# A nanobody against a Lachnospiraceae acyl carrier-related protein

## The starting design

The starting design is a 118-residue nanobody (VHH) directed at a peptide maturation system acyl carrier-related protein from Lachnospiraceae. The target sequence may represent just one domain of that protein.

Target: MEKEAIEKWIEEYIENTIHITVDKKISLLDPRNGMLPRDLLQLYFAVESYFGIKFEERNVIDERFDYLCNMVDAIQEKLKKIRTEINTYE

Starting nanobody: QVQLVEYGGGSVQAGGYLRLSCVASGSIYRIVVMGWYRQAPGKERELVASIDRFLETDYADSVKGRFTISRDNAKNTVYLQMNSLKPEDTAVYYCAARVGGPYYRAYWGQGTQVTVSS

Residues are numbered sequentially along each chain, without an antibody numbering scheme. Every structure here is computed, as is every verdict on whether a swap helps, harms or maintains binding; none is measured.

The nanobody sits against the target's last helix and the tail that follows it. In CDR2, Asp52 and Asp58 form salt bridges with target Arg83, Ser50 hydrogen-bonds to that arginine's backbone, and Phe54 rests on target Met1, Tyr50 and Phe51. Val33 in CDR1 and Arg98 in CDR3 lie against target Ile82 and Ile86. Framework Tyr37 and Trp108 meet the tail at Asn87, while CDR3 Tyr104 reaches the target loop containing Lys54.

Each variant is built on, and compared with, the best design so far, called the baseline.

## The CDRs along the helix and tail

D52Y/Y104F ranks far worse than the starting design and has no reliable docked pose. Tyrosine at binder position 52 cannot reproduce the aspartate's salt bridge with target Arg83. At 104, phenylalanine keeps the ring but lacks the hydroxyl of a tyrosine that hydrogen-bonds to the backbone of target Lys54. Either loss could matter.

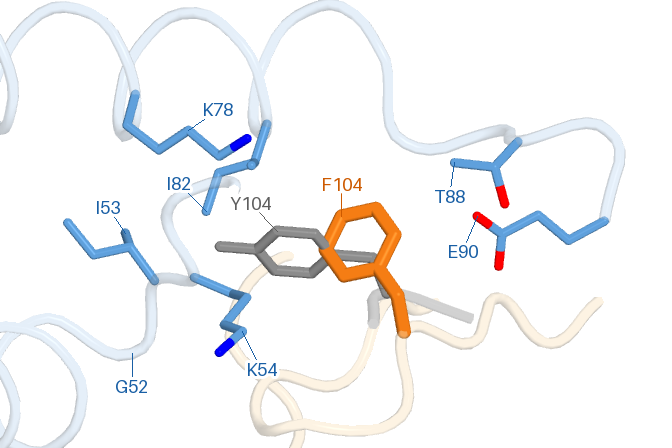
Y104F overlaid on the baseline pose near target Ile53, Lys54 and Ile82, with the old side chain gray, the new one orange and target residues blue. In every panel, a dashed line is a polar contact in that particular model; the text counts only contacts that most of the models share.

M34T/D58N/R105F is predicted to diminish binding sharply, with no dependable placement on the target. Binder Met34 only grazes target Ile86, and Arg105 makes no lasting contact. Asp58, however, pairs with target Lys80 and Arg83, and asparagine offers a similar shape without the charge. That is the likeliest cause, though the other swaps could disturb the nanobody itself.

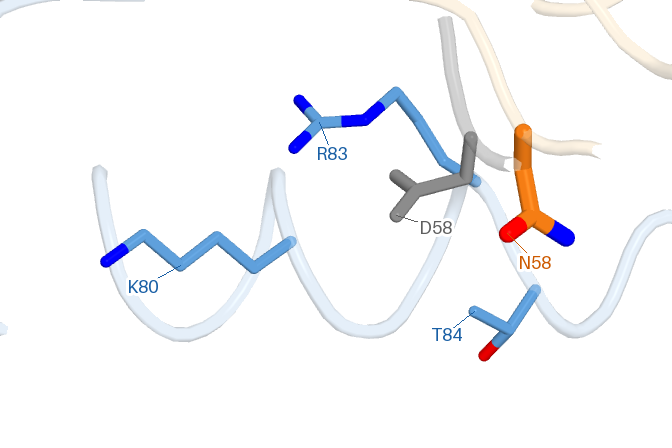
D58N beside target Lys80, Arg83 and Thr84.

V32L/R98S also comes out far behind in the prediction, and its position is uncertain. Binder Val32 sits against target Gly52 and Ile82, where leucine needs more room. Arg98 lies along target Ile82 and Ile86 and hydrogen-bonds to the Glu85 backbone, a reach that serine probably cannot match. The starting design remains the baseline.

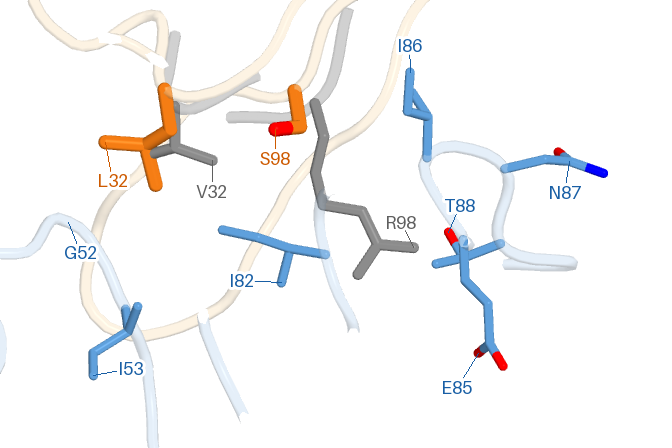
R98S and V32L overlaid on the baseline pose near target Gly52, Ile82, Glu85 and Ile86.

## The rim of the interface and the CDR2 face

E56V/Y103H/A106G is predicted to boost binding and becomes the baseline. Binder Val56 rests on target Met1 and Arg83 as the glutamate did. Since Glu56 made no salt bridge, a nonpolar group may suit this spot just as well. His103 gives up the tyrosine's contact with target Glu90, and Gly106 only brushes Asn87.

Elsewhere, binder Leu47 and Ala96 close in on target Ile86, while Tyr37 lets go of Asn87 and Asp58 of Thr84. Better enclosure of Ile86 may explain the gain, but no single swap can be credited.

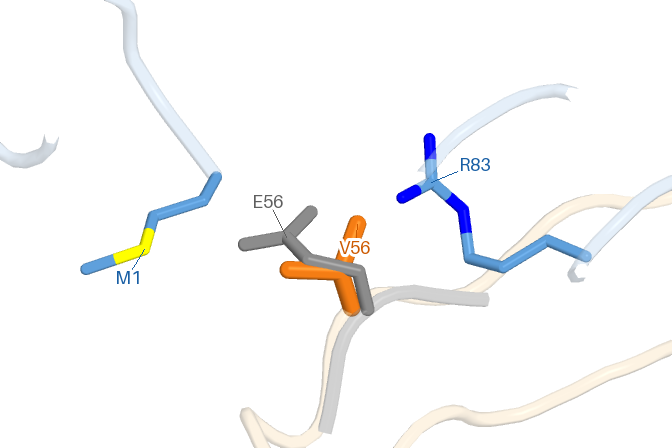
E56V next to target Met1 and Arg83.

S50W/F54M is a much poorer predicted binder, with no trustworthy pose. Tryptophan puts a bulky ring where the small binder Ser50 meets target Arg83 and Ile86. Methionine replaces the flat ring of Phe54 with a flexible chain, which may fit less well against target Met1, Tyr50 and Phe51.

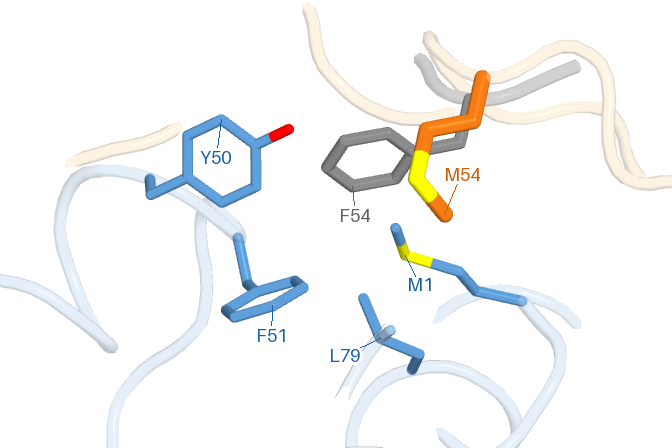
F54M overlaid on the baseline pose among target Met1, Tyr50, Phe51 and Leu79.

L55G/Y104W ranks better, and both swaps are carried forward. Binder position 55 has no sustained target contact before or after, though glycine may let the CDR2 turn relax. Trp104 loses the tyrosine's hydrogen bond to the target Lys54 backbone but spreads across Gly52, Ile53 and Lys54.

In CDR2, Arg53 gains a hydrogen bond to the backbone of target Ser49, and Phe54 now reaches Leu79. Binder Arg98 loses its hold on target Ile82 and Glu85. The benefit could come from the reseated CDR2, the broader ring at 104, or both.

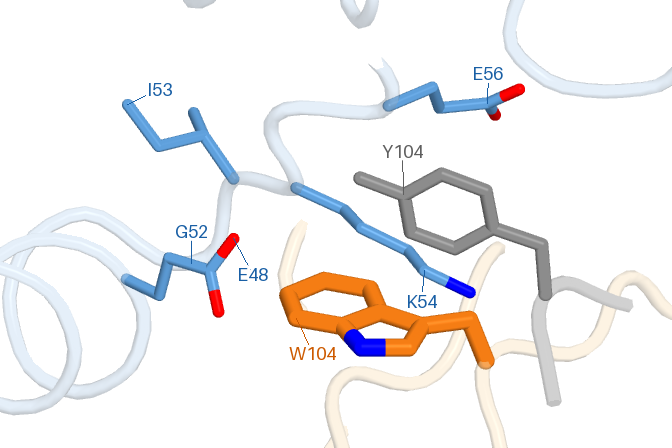
Y104W alongside target Gly52, Ile53 and Lys54.

## CDR2 at Arg83 and the aromatic patch

S50W alone is predicted to diminish binding greatly and leaves the complex without a convincing pose. Binder Ser50 lies close enough to the helix to hydrogen-bond to the target Arg83 backbone while touching Ile86. Tryptophan probably cannot fit there, which would be enough to account for the S50W/F54M result too.

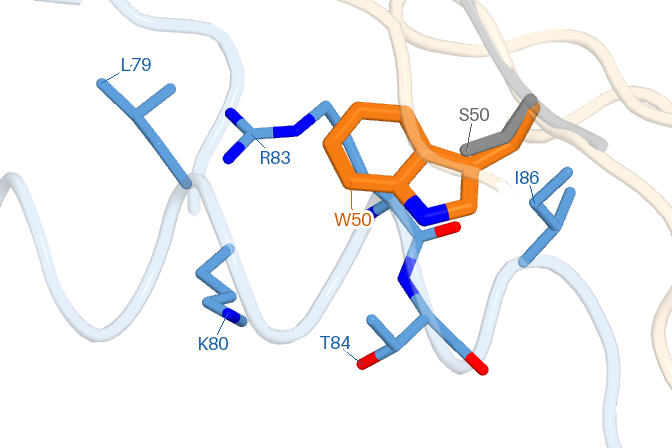
S50W overlaid on the baseline pose near target Arg83, Thr84 and Ile86.

With G35P/F54Y/D58N, the prediction falls far behind the baseline and gives no secure placement. Proline constrains the backbone at binder position 35, which only just touches target Ile86. Tyr54 brings a hydroxyl to the largely nonpolar patch of target Met1, Tyr50, Phe51 and Leu79, and Asn58 removes a charge partner of Arg83. All are plausible liabilities.

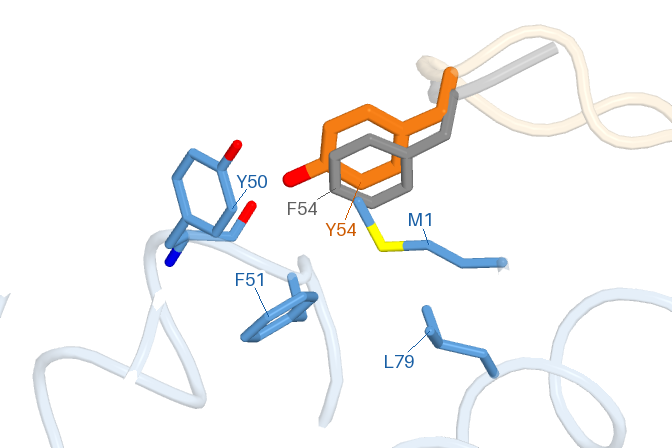
F54Y overlaid on the baseline pose beside target Met1, Tyr50, Phe51 and Leu79.

D52W ranks far worse, again without a reliable pose. This single swap replaces the binder carboxylate paired with target Arg83 by a large neutral ring. Together with the earlier tyrosine variant, it suggests that position 52 needs a compact acid, although lost charge and added bulk cannot be told apart.

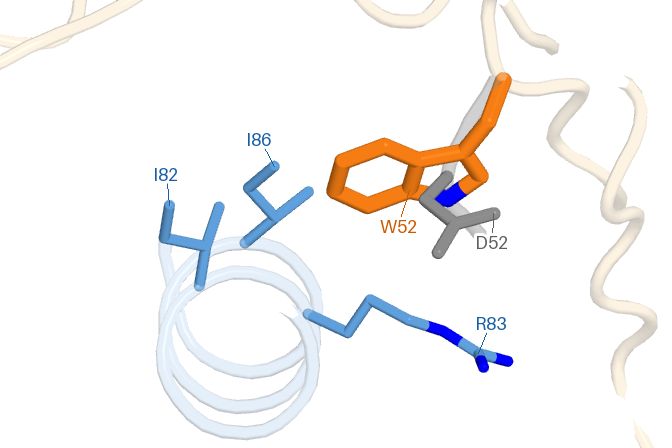
D52W near target Ile82, Arg83 and Ile86.

F54I comes out well behind in the prediction. A pose is retained, so the changes can be seen. Binder Ile54 keeps target Phe51 and picks up Ile6, but loses Met1, Tyr50 and Leu79. Binder Asp58 also loses its salt bridge with target Arg83, and Asp52 ends up near the like-charged Glu2. Hydrophobicity alone seems insufficient at 54: the ring's shape may seat the whole loop.

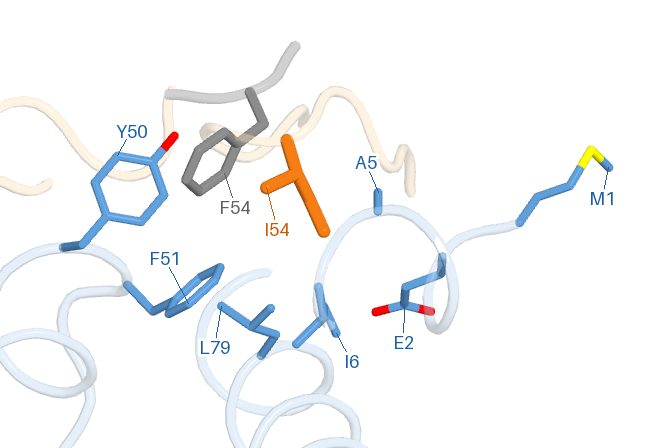
F54I with target Met1, Glu2, Ile6, Tyr50, Phe51 and Leu79.

## Ile82, Ile86 and the neighboring CDR2 contacts

V33A/V56R/W104Y is a far poorer predicted binder that finds no clear pose. Alanine trims binder Val33, which contacts target Ile82, Arg83 and Ile86. Arg56 puts a positive charge beside target Arg83, and Tyr104 offers a smaller ring to the Gly52–Lys54 loop. A cavity at 33 or repulsion at 56 would each be a reasonable explanation.

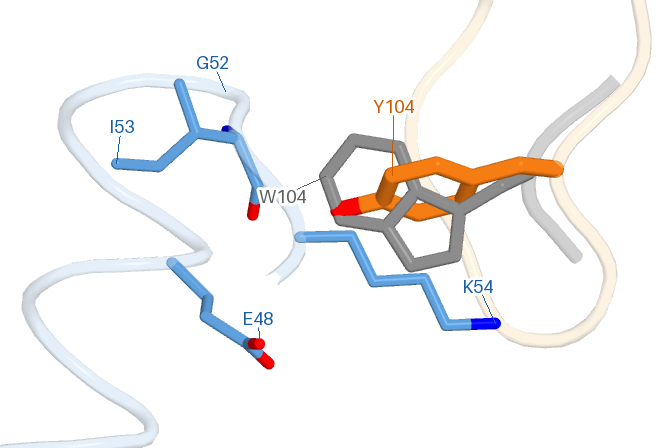
W104Y overlaid on the baseline pose near target Gly52, Ile53 and Lys54.

S50W/R98L/Y107R ranks much worse, and its docking is unresolved. Leucine at binder position 98 cannot supply arginine's side-chain hydrogen bonding near target Ile86. Tyr107 bonds to target Asn87 through its backbone, which arginine could in principle do too. Because S50W already causes a comparable drop alone, this variant says little about the other swaps.

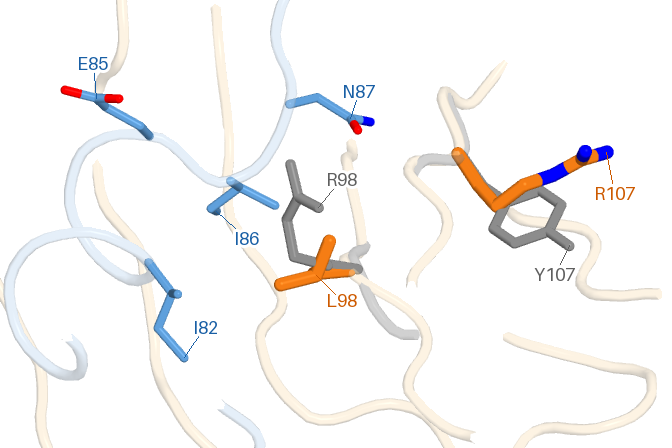
R98L and Y107R overlaid on the baseline pose near target Ile82, Glu85, Ile86 and Asn87.

For V33P/D52Q/F54I, predicted binding is greatly diminished and no pose is dependable. Proline alters the binder backbone facing target Ile82 and Ile86, while Gln52 removes a salt bridge with Arg83. F54I is already costly by itself, so the separate effects of Pro33 and Gln52 remain unknown.

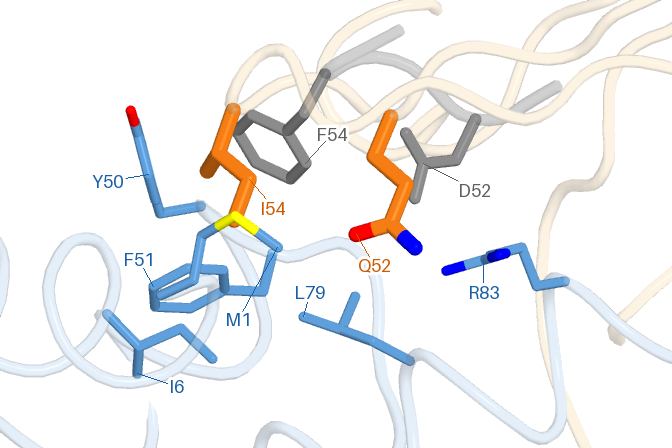
F54I and D52Q near target Met1, Tyr50, Phe51 and Arg83.

F54Y on its own lands far behind in the prediction, with no credible pose. The only addition is a hydroxyl on the binder ring that sits among target Met1, Tyr50, Phe51 and Leu79. The patch may have neither room nor a hydrogen-bond partner for it. With the isoleucine result, this points to a specific preference for phenylalanine.

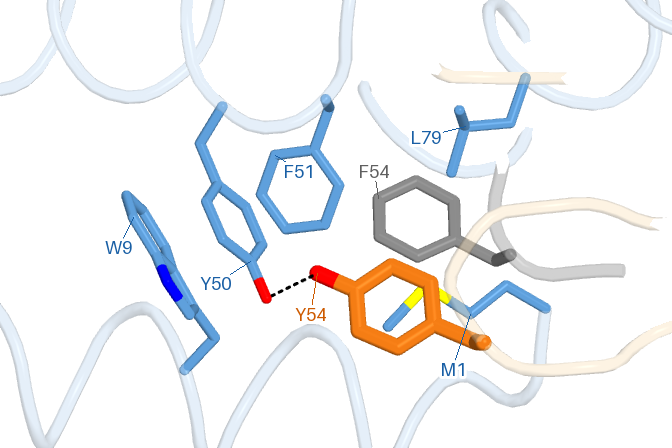
F54Y among target Met1, Trp9, Tyr50, Phe51 and Leu79.

## The Ser49–Lys54 stretch and CDR3

R53Q is predicted to boost binding and becomes the baseline. Binder Arg53 hydrogen-bonds to the backbone of target Ser49 and Tyr50, whereas the shorter, neutral glutamine bonds to that of Phe51. Binder Arg30 takes over the vacated sites, and Asp58 gains a salt bridge with target Lys80.

Some packing is lost, including binder Val32 on target Gly52, Val33 on Arg83 and Leu47 on Ile86. The net gain may arise because Gln53 and Arg30 together satisfy more of the exposed backbone at this helix end.

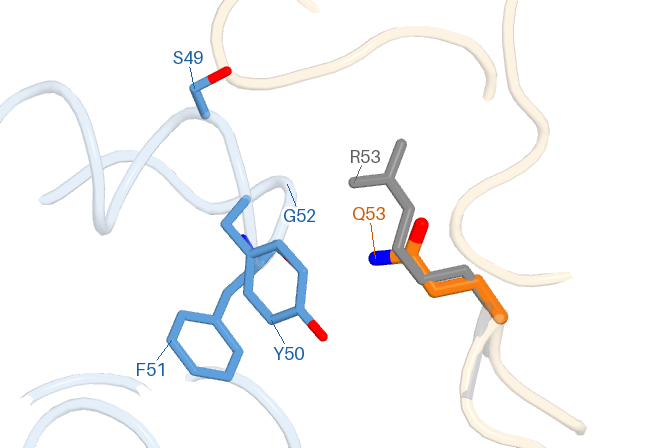
R53Q next to target Ser49, Tyr50, Phe51 and Gly52.

H103Y leaves predicted binding about the same, so histidine stays. Binder His103 scarcely reaches target Lys54, while tyrosine lies against it and forms a hydrogen bond. Ser50 also regains contact with target Ile86. These added contacts bring no clear benefit, perhaps because an exposed lysine is already well served by water.

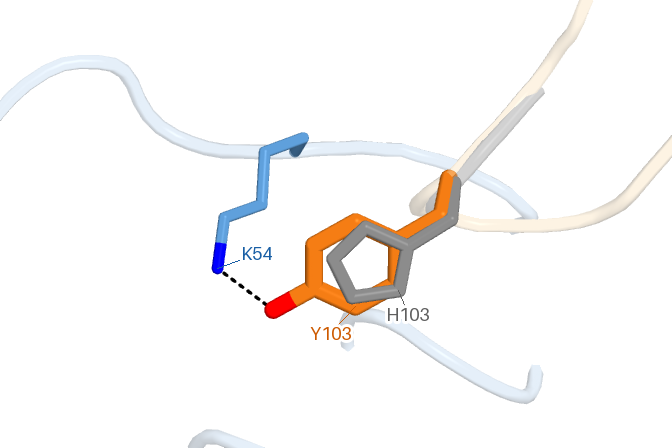
H103Y beside target Lys54.

V32S/W104Y ranks roughly level with the baseline and is not adopted. Binder Val32 by now only skims target Phe51, Gly52 and Ile82, and serine makes no persistent contact. Trp104, which in this baseline lies on target Asn87, Thr88 and Tyr89, gives way to a tyrosine that just grazes Ile86. Binder Gln53 loses its hydrogen bond, but Leu47 and Ser50 gain target Ile86 and Pro102 gains Gly52, which may compensate.

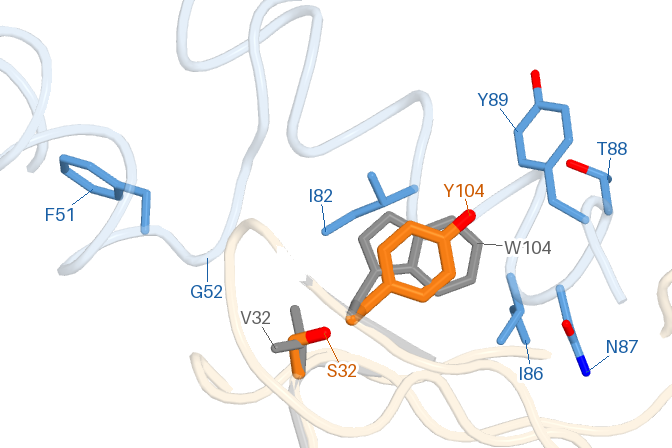
W104Y and V32S near target Phe51, Gly52, Ile82 and Ile86 through Tyr89.

W104Y alone is likewise predicted to preserve binding, and the baseline keeps tryptophan. The binder tyrosine leaves the target tail and lightly touches Gly52 and Ile53. Binder Val32 and Ser50 pick up target Gly52 and Ile86, respectively, while Pro102 loses Lys54. Position 104 thus looks like an adaptable edge, which cautions against crediting tryptophan for the L55G/Y104W gain.

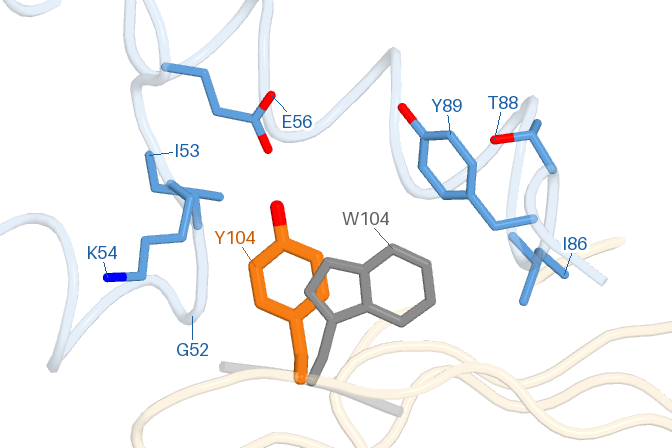
W104Y with target Gly52, Ile53, Lys54, Thr88 and Tyr89.

F54Y/R98T is a much poorer predicted binder, lacking a reliable pose. Threonine is probably too short to replace binder Arg98, which lies on target Ile82 and Ile86 and hydrogen-bonds to the backbone of Glu85 and Ile86. However, the Tyr54 hydroxyl at the target's aromatic patch is sufficient for such a drop, so the cost of Thr98 is undetermined.

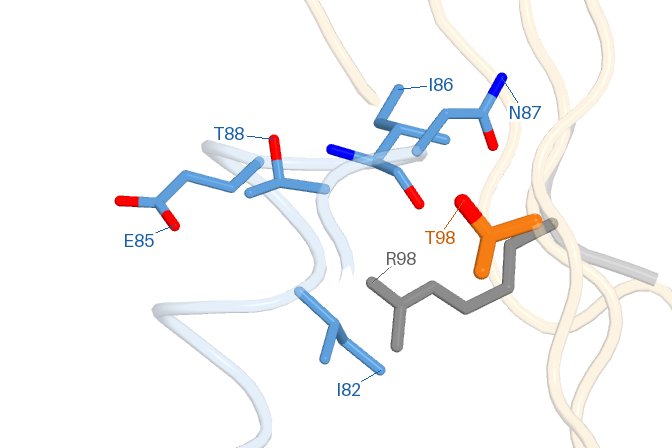
R98T overlaid on the baseline pose near target Ile82, Glu85 and Ile86.

## The complete interface

The best design carries R53Q/L55G/E56V/Y103H/Y104W/A106G. It ranks far better than the starting design, and its interface is predicted with confidence.

Final nanobody: QVQLVEYGGGSVQAGGYLRLSCVASGSIYRIVVMGWYRQAPGKERELVASIDQFGVTDYADSVKGRFTISRDNAKNTVYLQMNSLKPEDTAVYYCAARVGGPHWRGYWGQGTQVTVSS

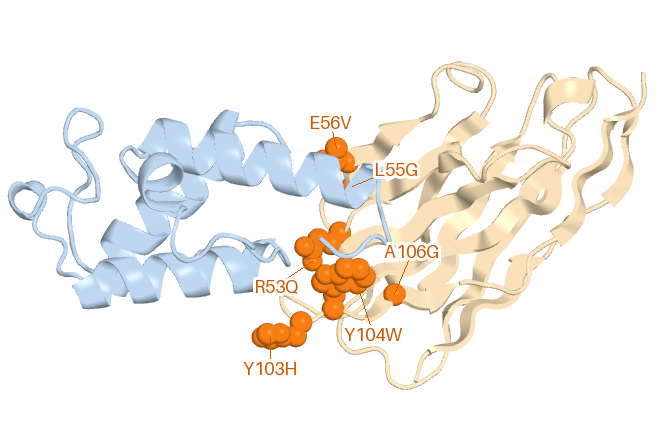
The whole final complex, with the target pale blue, the binder pale orange and side chains that differ from the start shown as orange spheres.

## What the target wants from a binder

The predictions favor a closely fitted CDR2, with the clearest evidence at binder positions 50, 52 and 54. They favor a small serine at 50 against the target Arg83 backbone, aspartate at 52 to pair with its charge, and phenylalanine at 54 on Met1, Tyr50 and Phe51. At the neighboring helix end, glutamine at 53 is preferred to arginine, with binder Arg30 sharing the backbone hydrogen bonds.

Binder Asp58 pairs with target Lys80 and Arg83, while Val33 and the long Arg98 cover Ile82 and Ile86. These look worth keeping, though they were only changed alongside other swaps. Binder Tyr37, Ala96, Tyr107 and Trp108 complete the modelled grip on target Ile86 and Asn87. The edge is more permissive, accepting histidine or tyrosine at binder position 103 and tryptophan or tyrosine at 104.

The predictions argue against bulky rings at binder positions 50 and 52, and against either a branched aliphatic side chain or an added hydroxyl at 54. More tentatively, they disfavor neutralizing Asp58, shortening Val33 or Arg98, and placing a positive charge at 56 beside target Arg83.